Biochemist: The target is a bacterial MPN domain-containing protein: MGLTLDTQHQLAIENHAESTYPEECCGLLLGKHRGEVKTLLEVLPTPNNWDSEAADAYATVEGKPQGDYSRQRRFSIAPEVLLRAQKDARDRNLDIIGIYHSHPDHPAVPSEFDRAIAWQQYSYIIVAVEEGKACDFRSWSLDEHHQFQPEETIIIKG

The starting design is a 66-residue minibinder: MPFKVTRQELREAIEALPDYELEVEEEGDKAKFYVMADGRPIHLVGIADPDSDEVEVQPMMKLLIR

A model of the two together, with the target as the first chain:
């Protein structure tokens, strides 16, 4: 049960998060399952596509109208980007094993919105970026009750 | 909880995209909705009870459906 990645993956994600500050960054995690453990093989940065159309599609989550939020507090990955990545991964015998995003000036802890848009089996890496510097790197996954739990993360030298 | 759409809404949204189709696997405990590219499944996008018109859709794909 967990996620294995190397230091170059962590650096790529943190660099993306810092370069996107004060907006949320996002991207896809490509890799494979190895027994009970997911192994990250490739970080695929994606544009944060949050806009009024994304807000309208989600409407209200946990009593909060999504139109009140900008890319500083929300992210989206365009469906067409996700589908292209899925197709390319299949052709390379890889899986999309998760998503990452950043929390500018907020803890690396999932929000209710993060939980509402979460999908089973994915790892969710969250990077906290305080005043433009990555300061916390956490991985999360959903339990059988659709609640995020800390995911054991092993970072190896690559 | 998960976002829900009708079977027709999901099919129309996926098949409006170039190069993709939706296939449904009805066998088993749940109906499973796969996005297909080049005749092969690339993504399990939705799950429904067998007799239900209501599909629990992957939330990122909800953005295709209005």
């Amino acid at each position: 049960m967990g996620l294995t990645l190397d230091t170059q993956h962590q650096l790529a994600i943190e660099n993306h998060a810092e370069s996107t500050y004060p907006e949320e960054c996002c991207g896809l995690l490509l890799g494979k399952h190895r027994g009970e453990v997911k192994t990250l093989l490739e970080v695929l940065p994606t544009p944060n596509n949050w806009d009024s159309e994304a807000a309208d599609a989600y409407a209200t989550v946990e009593g909060k109208p999504q139109g009140d939020y900008s890319r500083q507090r929300r992210f989206s990955i365009a469906p067409e980007v996700l589908l292209r990545a899925q197709k390319d991964a299949r052709d390379r015998n890889l899986d999309i094993i998760g998503i990452y995003h950043s929390h500018p000036d907020h803890p690396a802890v999932p929000s209710e919105f993060d939980r509402a848009i979460a999908w089973q089996q994915y790892s969710y890496i969250i990077v906290a970026v305080e005043e433009g510097k990555a300061c916390d790197f956490r991985s999360w996954s959903l339990d059988e009750h659709h609640q995020f739990q800390p995911e054991e993360t092993i970072i190896i030298k690559g | 909880m998960p976002f829900k759409v009708t079977r027709q809404e999901l099919r129309e949204a996926i098949e409006a995209l170039p190069d993709y189709e939706l296939e449904v696997e009805e066998e088993g405990d749940k109906a499973k909705f796969y996005v297909m590219a080049d005749g092969r499944p690339i993504h399990l996008v939705g799950i429904a009870d067998p007799d239900s018109d209501e599909v629990e859709v992957q939330p990122m794909m909800k953005l295709l459906i209005r």

Where do they meet?

Structural biologist: The binder's loop from Gln58 onward lies against target Tyr58, Pro79, Leu82, Ile117 and Trp119, while two of its strands meet the target helix bearing Leu83, Gln86 and Lys87. All structures and binding effects here are computed, not measured. Each variant is compared with the parent, the best design so far. The residues being changed are always the binder's, and those they touch are the target's.

Biochemist: Take His43 to Ala, Glu56 to Tyr, Gln58 to Asn and Met60 to His. His43 touches Leu83 and hydrogen-bonds to Gln86, Glu56 grazes Trp119, Gln58 rests against it, and Met60 meets Ile77, Leu82 and Ile99. Is this bad news for binding?

Structural biologist: No, the prediction is good news, and this becomes the parent. His60 hydrogen-bonds to Tyr124 and the Ile117 backbone, and Asn58 to Tyr122. Ala43 still touches Gln86, and Tyr56 only brushes Trp119. The new hydrogen bonds probably anchor the loop, though no change is tested alone.

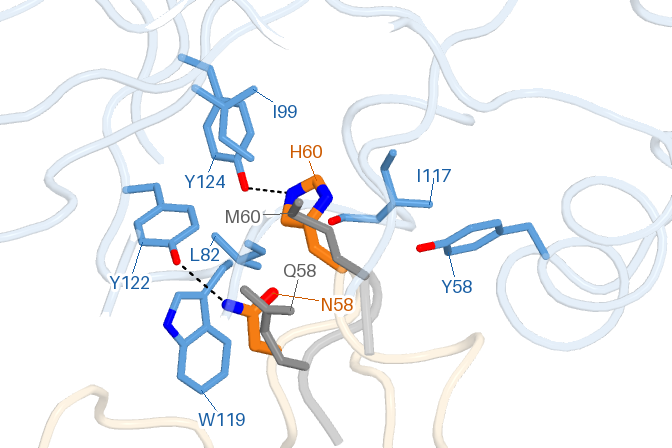
Met60 to His and Gln58 to Asn, old side chains gray and new orange, with target residues including Ile117, Tyr122 and Tyr124 in blue. Throughout, dashed lines are the polar contacts of just the one model drawn; the text counts only contacts that most of the models share.

Biochemist: Val45 and Gly46 skim Trp119, and His60 has those hydrogen bonds. Up, down or flat: binding after Val45 to Met, Gly46 to Tyr and His60 to Val?

Structural biologist: Sharply down, as predicted by the modelling. No reliable pose emerges, but valine cannot supply histidine's side-chain hydrogen bonds, which may contribute.

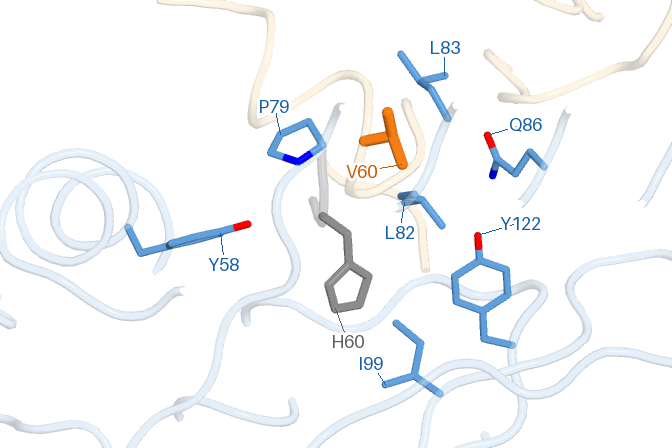
His60 to Val, laid onto the parent's pose, with target Leu82, Ile99 and Tyr122.

Biochemist: Suppose Asn58 to Tyr, His60 to Met and Lys62 to Met are introduced. Asn58 bonds to Tyr122, His60 to Ile117 and Tyr124, and Lys62 to Thr60. What happens?

Structural biologist: Predicted binding weakens greatly. The binder sits differently, with its Tyr58 on Val61, Met62 on Trp119, and Met60 among Phe75, Ile77, Ile99 and Ile117. Hydrophobic contact apparently fails to replace the lost hydrogen bonds.

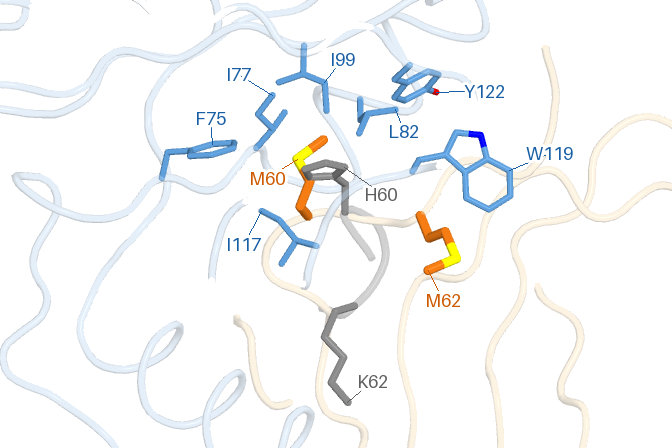
His60 to Met and Lys62 to Met, with target Phe75, Ile99 and Trp119.

Biochemist: Met1 and Tyr56 make only glancing contacts, Leu44 meets Gln121, and Asn58 bonds to Tyr122. Are Met1 to Asn, Leu44 to Val, Tyr56 to Gln and Asn58 to Leu bad news?

Structural biologist: Yes, very bad for predicted binding. Leu58 touches Leu82, Trp119 and Tyr122 without the hydrogen bond, and the other new residues make little contact. The pose shifts and binder His60 loses its bond to Ile117, suggesting that the two loop positions work together.

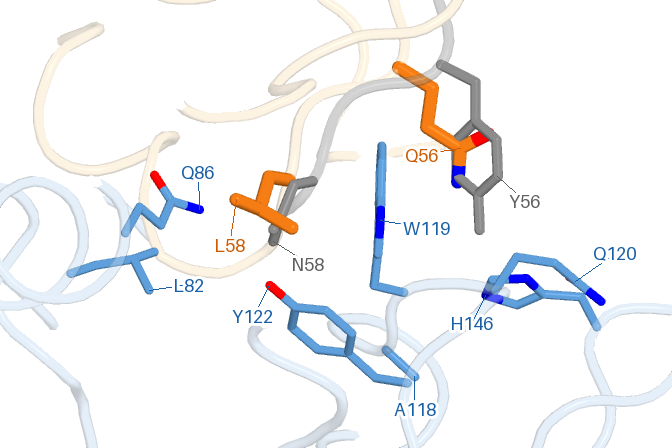
Asn58 to Leu and Tyr56 to Gln, with target Trp119, Tyr122 and His146.

Biochemist: Ala37 touches Lys87, Ile42 spans Gln86, Lys87 and Arg90, Leu44 meets Gln121, and Asn58 holds Tyr122. Up, down or flat after Ala37 to Val, Ile42 to Tyr, Leu44 to His and Asn58 to Met?

Structural biologist: Far down in the prediction, with no dependable placement. Larger side chains may crowd the target helix, and methionine gives up asparagine's amide.

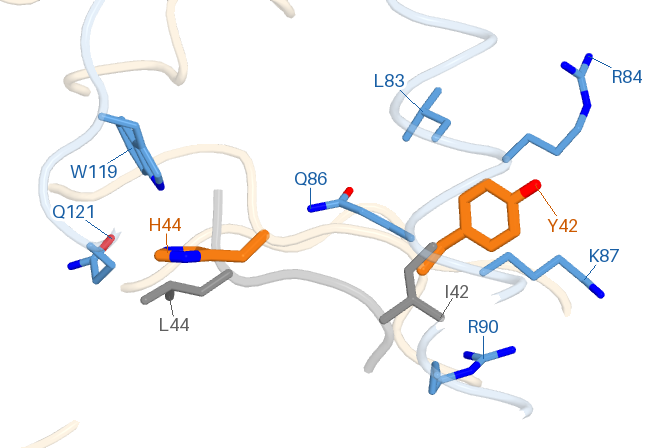
Ile42 to Tyr and Leu44 to His, with target Gln86, Lys87 and Gln121.

Biochemist: Suppose we have Arg40 to Trp, Leu44 to Ile, His60 to Leu and Lys62 to Phe. The old residues' partners include Asp91, Gln121, Tyr124 and Thr60, respectively. What follows?

Structural biologist: Binding is expected to weaken considerably. Trp40 lies against Arg90 without arginine's salt bridge to Asp91, Ile44 loses steady contact, Leu60 touches only Leu82, and Phe62 only Val61. Removing these polar interactions together is the likely cost.

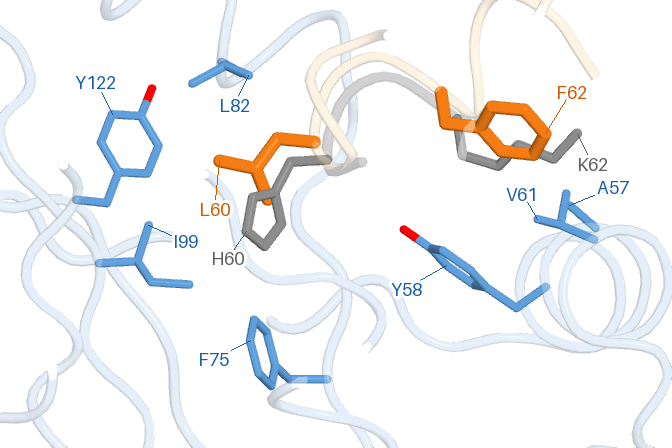
His60 to Leu and Lys62 to Phe, with target Val61, Leu82 and Tyr122.

Biochemist: Leu17 grazes Leu83, Ala37 meets Lys87, and Leu63 touches Glu53, Ala54, Ala57 and Pro79. Are Leu17 to Val, Ala37 to Phe and Leu63 to Asp bad news?

Structural biologist: Yes, computed binding is much worse, and the pose is uncertain. Phenylalanine may not fit where alanine does, and aspartate may be too short to replace leucine's packing.

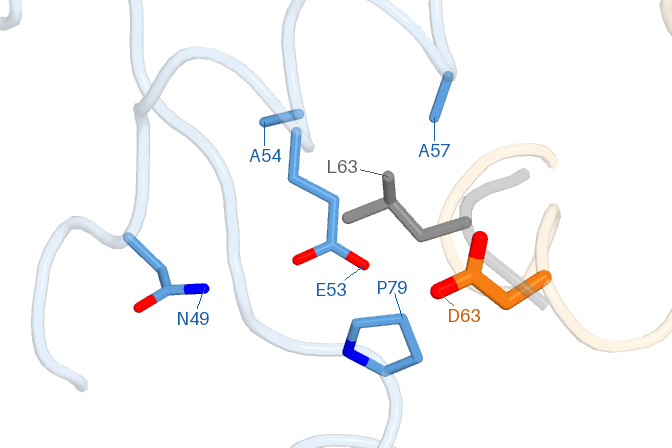
Leu63 to Asp, with target Glu53, Ala54 and Pro79.

Biochemist: Val57 brushes Trp119, Met61 covers Pro79, Leu82 and Leu83, and Leu63 sits as before. Up, down or flat after Val57 to Tyr, Met61 to Leu and Leu63 to Glu?

Structural biologist: Up in the prediction, making this the parent. Tyr57 remains peripheral, and Leu61 keeps Pro79 and Leu83. Glu63 touches Ala54 and Pro79 and hydrogen-bonds to the Ala54 backbone, while binder Phe3 gains contact with Tyr58 and Ile117. Together these may outweigh placing glutamate near the target's negatively charged Asp51.

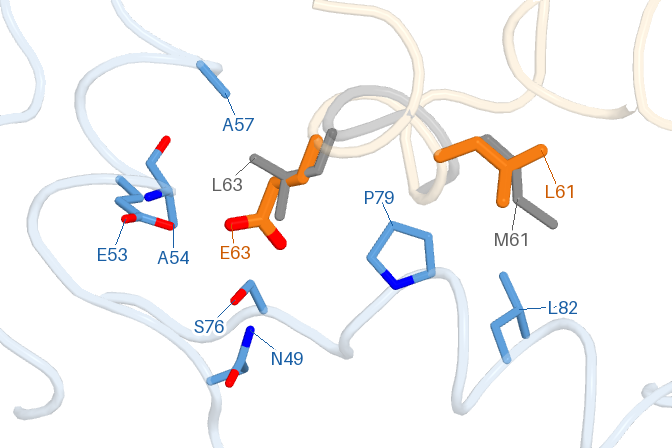
Leu63 to Glu and Met61 to Leu, with target Ala54, Pro79 and Leu82.

Biochemist: Suppose Pro2 to Val, Leu61 to Val and Glu63 to Asp are introduced. Pro2 skims Thr60, and the others have the contacts just described. What happens?

Structural biologist: Modelled binding falls steeply, leaving no trustworthy pose. Shorter side chains at binder positions 61 and 63 may struggle to reach the surface around target Pro79.

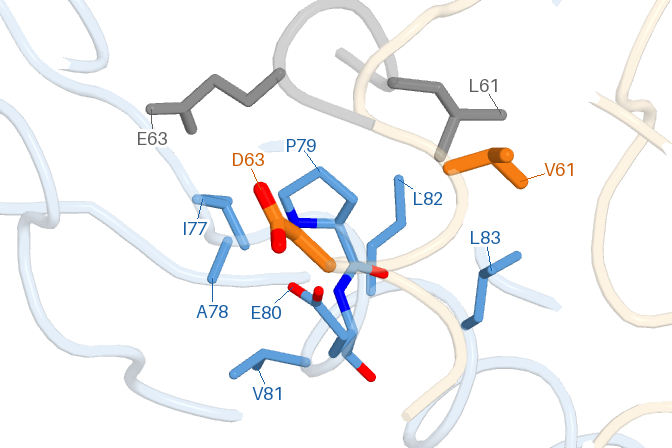
Glu63 to Asp and Leu61 to Val, laid onto the parent's pose, with target Pro79 and Leu83.

Biochemist: His60 bonds to Ile117 and Tyr124, while Leu61 and Leu64 share Pro79. Are His60 to Phe, Leu61 to Ile and Leu64 to Met bad news?

Structural biologist: Yes, the prediction is far poorer, and the binder cannot be placed reliably. Phenylalanine keeps a ring but lacks histidine's nitrogens, a plausible cause, although the leucine replacements could also matter.

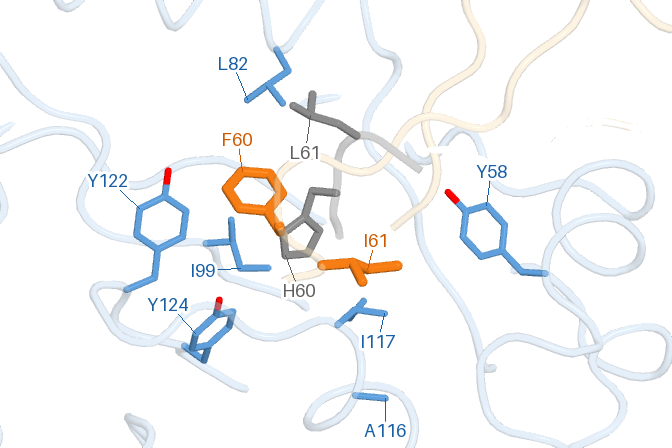
His60 to Phe and Leu61 to Ile, with target Ile117, Tyr122 and Tyr124.

Biochemist: Leu17 grazes Glu80 and Leu83, and Val45 grazes Trp119. Pro59 lies against Ile117, Ala118 and Trp119, its backbone bonding to Tyr58. Up, down or flat after Leu17 to Phe, Val45 to Phe and Pro59 to Arg?

Structural biologist: Predicted binding is far down. In a different pose, both phenylalanines reach Leu83, and Arg59 bonds to His146 and the Ala116 backbone. These contacts may not compensate for losing proline's fit and rigidity.

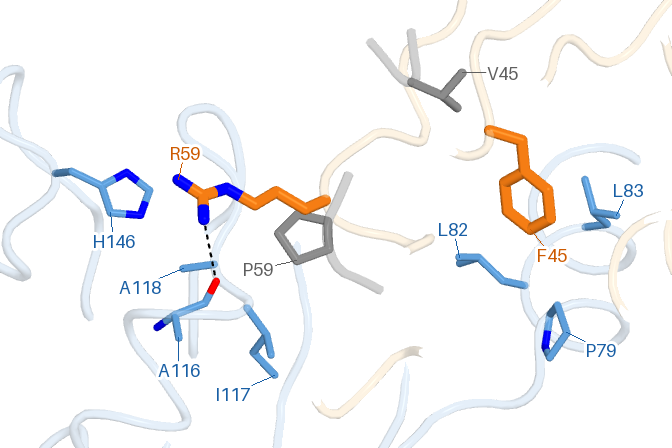
Pro59 to Arg and Val45 to Phe, with target Leu83, Ala116 and His146.

Biochemist: Suppose we take Arg40 to Tyr, Ile42 to Tyr, Asn58 to Ile and Arg66 to Asn. Arg40 pairs with Asp91, Ile42's backbone bonds to Gln86, Asn58 bonds to Tyr122, and Arg66 brushes Glu53 and Ala57. What then?

Structural biologist: Binding is expected to be much weaker, with no convincing pose. The replacements cannot reproduce the salt bridge or asparagine's hydrogen bond, which probably contributes.

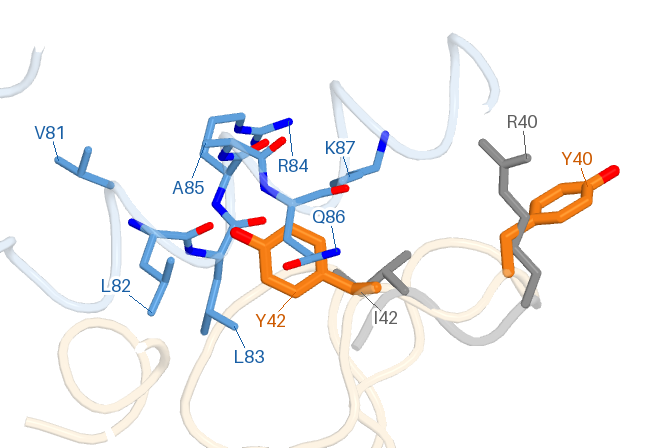
Ile42 to Tyr and Arg40 to Tyr, laid onto the parent's pose, with target Leu83, Gln86 and Lys87.

Biochemist: Tyr20 rests on Leu83, Lys62 meets Ala57 and Tyr58, and Tyr56 and Arg66 are marginal. Are Tyr20 to Arg, Tyr56 to Arg, Lys62 to Leu and Arg66 to Lys bad news?

Structural biologist: Yes, a large predicted loss. Leu62 keeps Tyr58 and Arg56 skims Trp119, but Arg20 and Lys66 have no steady partner. Binder Val35, Ala37 and Asp38 also lose their hold on Leu83 or Lys87, suggesting that this edge loosens.

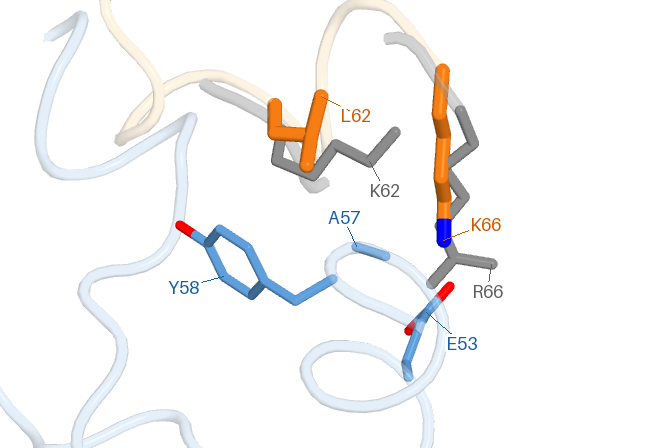
Lys62 to Leu and Arg66 to Lys, with target Glu53, Ala57 and Tyr58.

Biochemist: Arg40 pairs with Asp91, Ala43 touches Gln86, and Glu63 bonds to Ala54. Up, down or flat after Arg40 to Lys, Ala43 to Val and Glu63 to Met?

Structural biologist: Steeply down, as computed. Val43 keeps Gln86, Met63 touches Glu53, Ala54 and Pro79 without the hydrogen bond, and Lys40 makes no lasting contact. Positive charge alone may not replace arginine's reach and geometry.

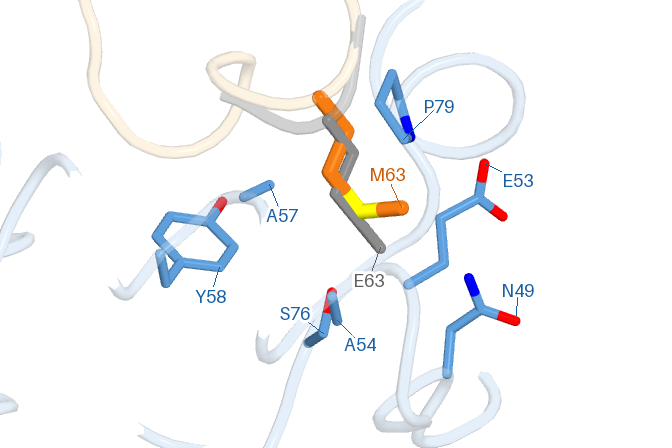
Glu63 to Met, with target Glu53, Ala54 and Pro79.

Biochemist: Suppose the changes are Tyr20 to Arg, Leu44 to Phe and Tyr56 to Trp. The old residues touch Leu83, Gln121 and, faintly, Trp119. What happens?

Structural biologist: Predicted binding weakens greatly. Without a credible pose, contacts cannot explain it, though arginine seems a poor partner for the target's hydrophobic Leu83.

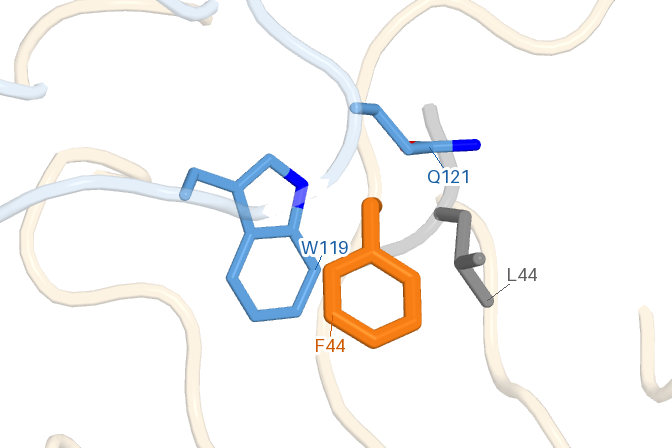
Leu44 to Phe, laid onto the parent's pose, with target Trp119 and Gln121.

Biochemist: Phe3 touches Tyr58, Val61 and Ile117, Ile42 lies along Gln86, Lys87 and Arg90, and Glu63 bonds to Ala54. Are Phe3 to Met, Ile42 to Leu and Glu63 to Asp bad news?

Structural biologist: Yes, modelled binding is far worse. Met3 keeps only Tyr58, Leu42 loses the backbone bond to Gln86, and Asp63 keeps only Pro79. New polar contacts with target Arg90 apparently do not make up the difference.

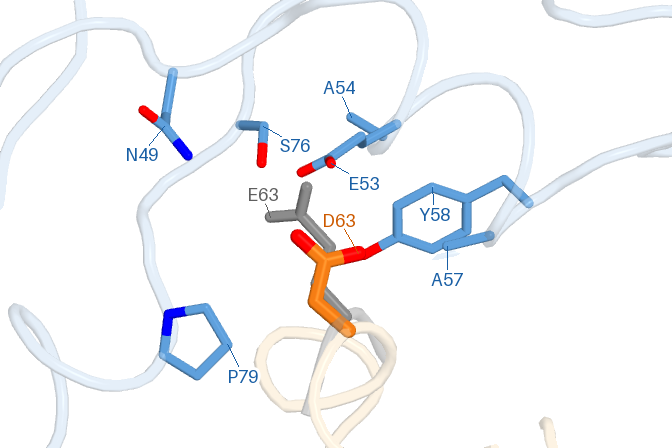
Glu63 to Asp, with target Ala54 and Pro79.

Biochemist: Which design comes out best?

Structural biologist: The predictions favor the one carrying His43 to Ala, Glu56 to Tyr, Val57 to Tyr, Gln58 to Asn, Met60 to His, Met61 to Leu and Leu63 to Glu. Its interface is confidently modelled, and its sequence is: MPFKVTRQELREAIEALPDYELEVEEEGDKAKFYVMADGRPIALVGIADPDSDEVYYNPHLKELIR

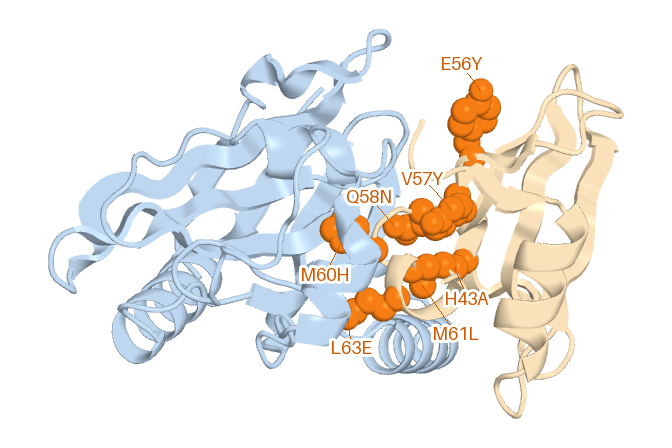
The whole final complex, target pale blue and binder pale orange, with side chains that differ from the start as orange spheres.

Biochemist: So what does this target want from a binder?

Structural biologist: The predictions favor a loop that combines packing with well-placed hydrogen bonds: Asn58 to target Tyr122, His60 to target Tyr124 and the Ile117 backbone, and Glu63 to the target's Ala54 backbone. Around these they favor nonpolar side chains, with binder Phe3 and Pro59 against Ile117, and Leu61 and Leu64 against Pro79. Along the target helix, binder Tyr20 and Val35 cover Leu83, Ile42 and the small Ala37 and Ala43 fit against Gln86 or Lys87, and Asp38 and Arg40 form salt bridges with Lys87 and Asp91.

They disfavor variants with hydrophobic replacements at binder positions 58 or 60, aspartate at 63, tyrosine at 42, arginine at 20, or loss of Arg40. Because every variant combines changes, each single-position preference remains an inference.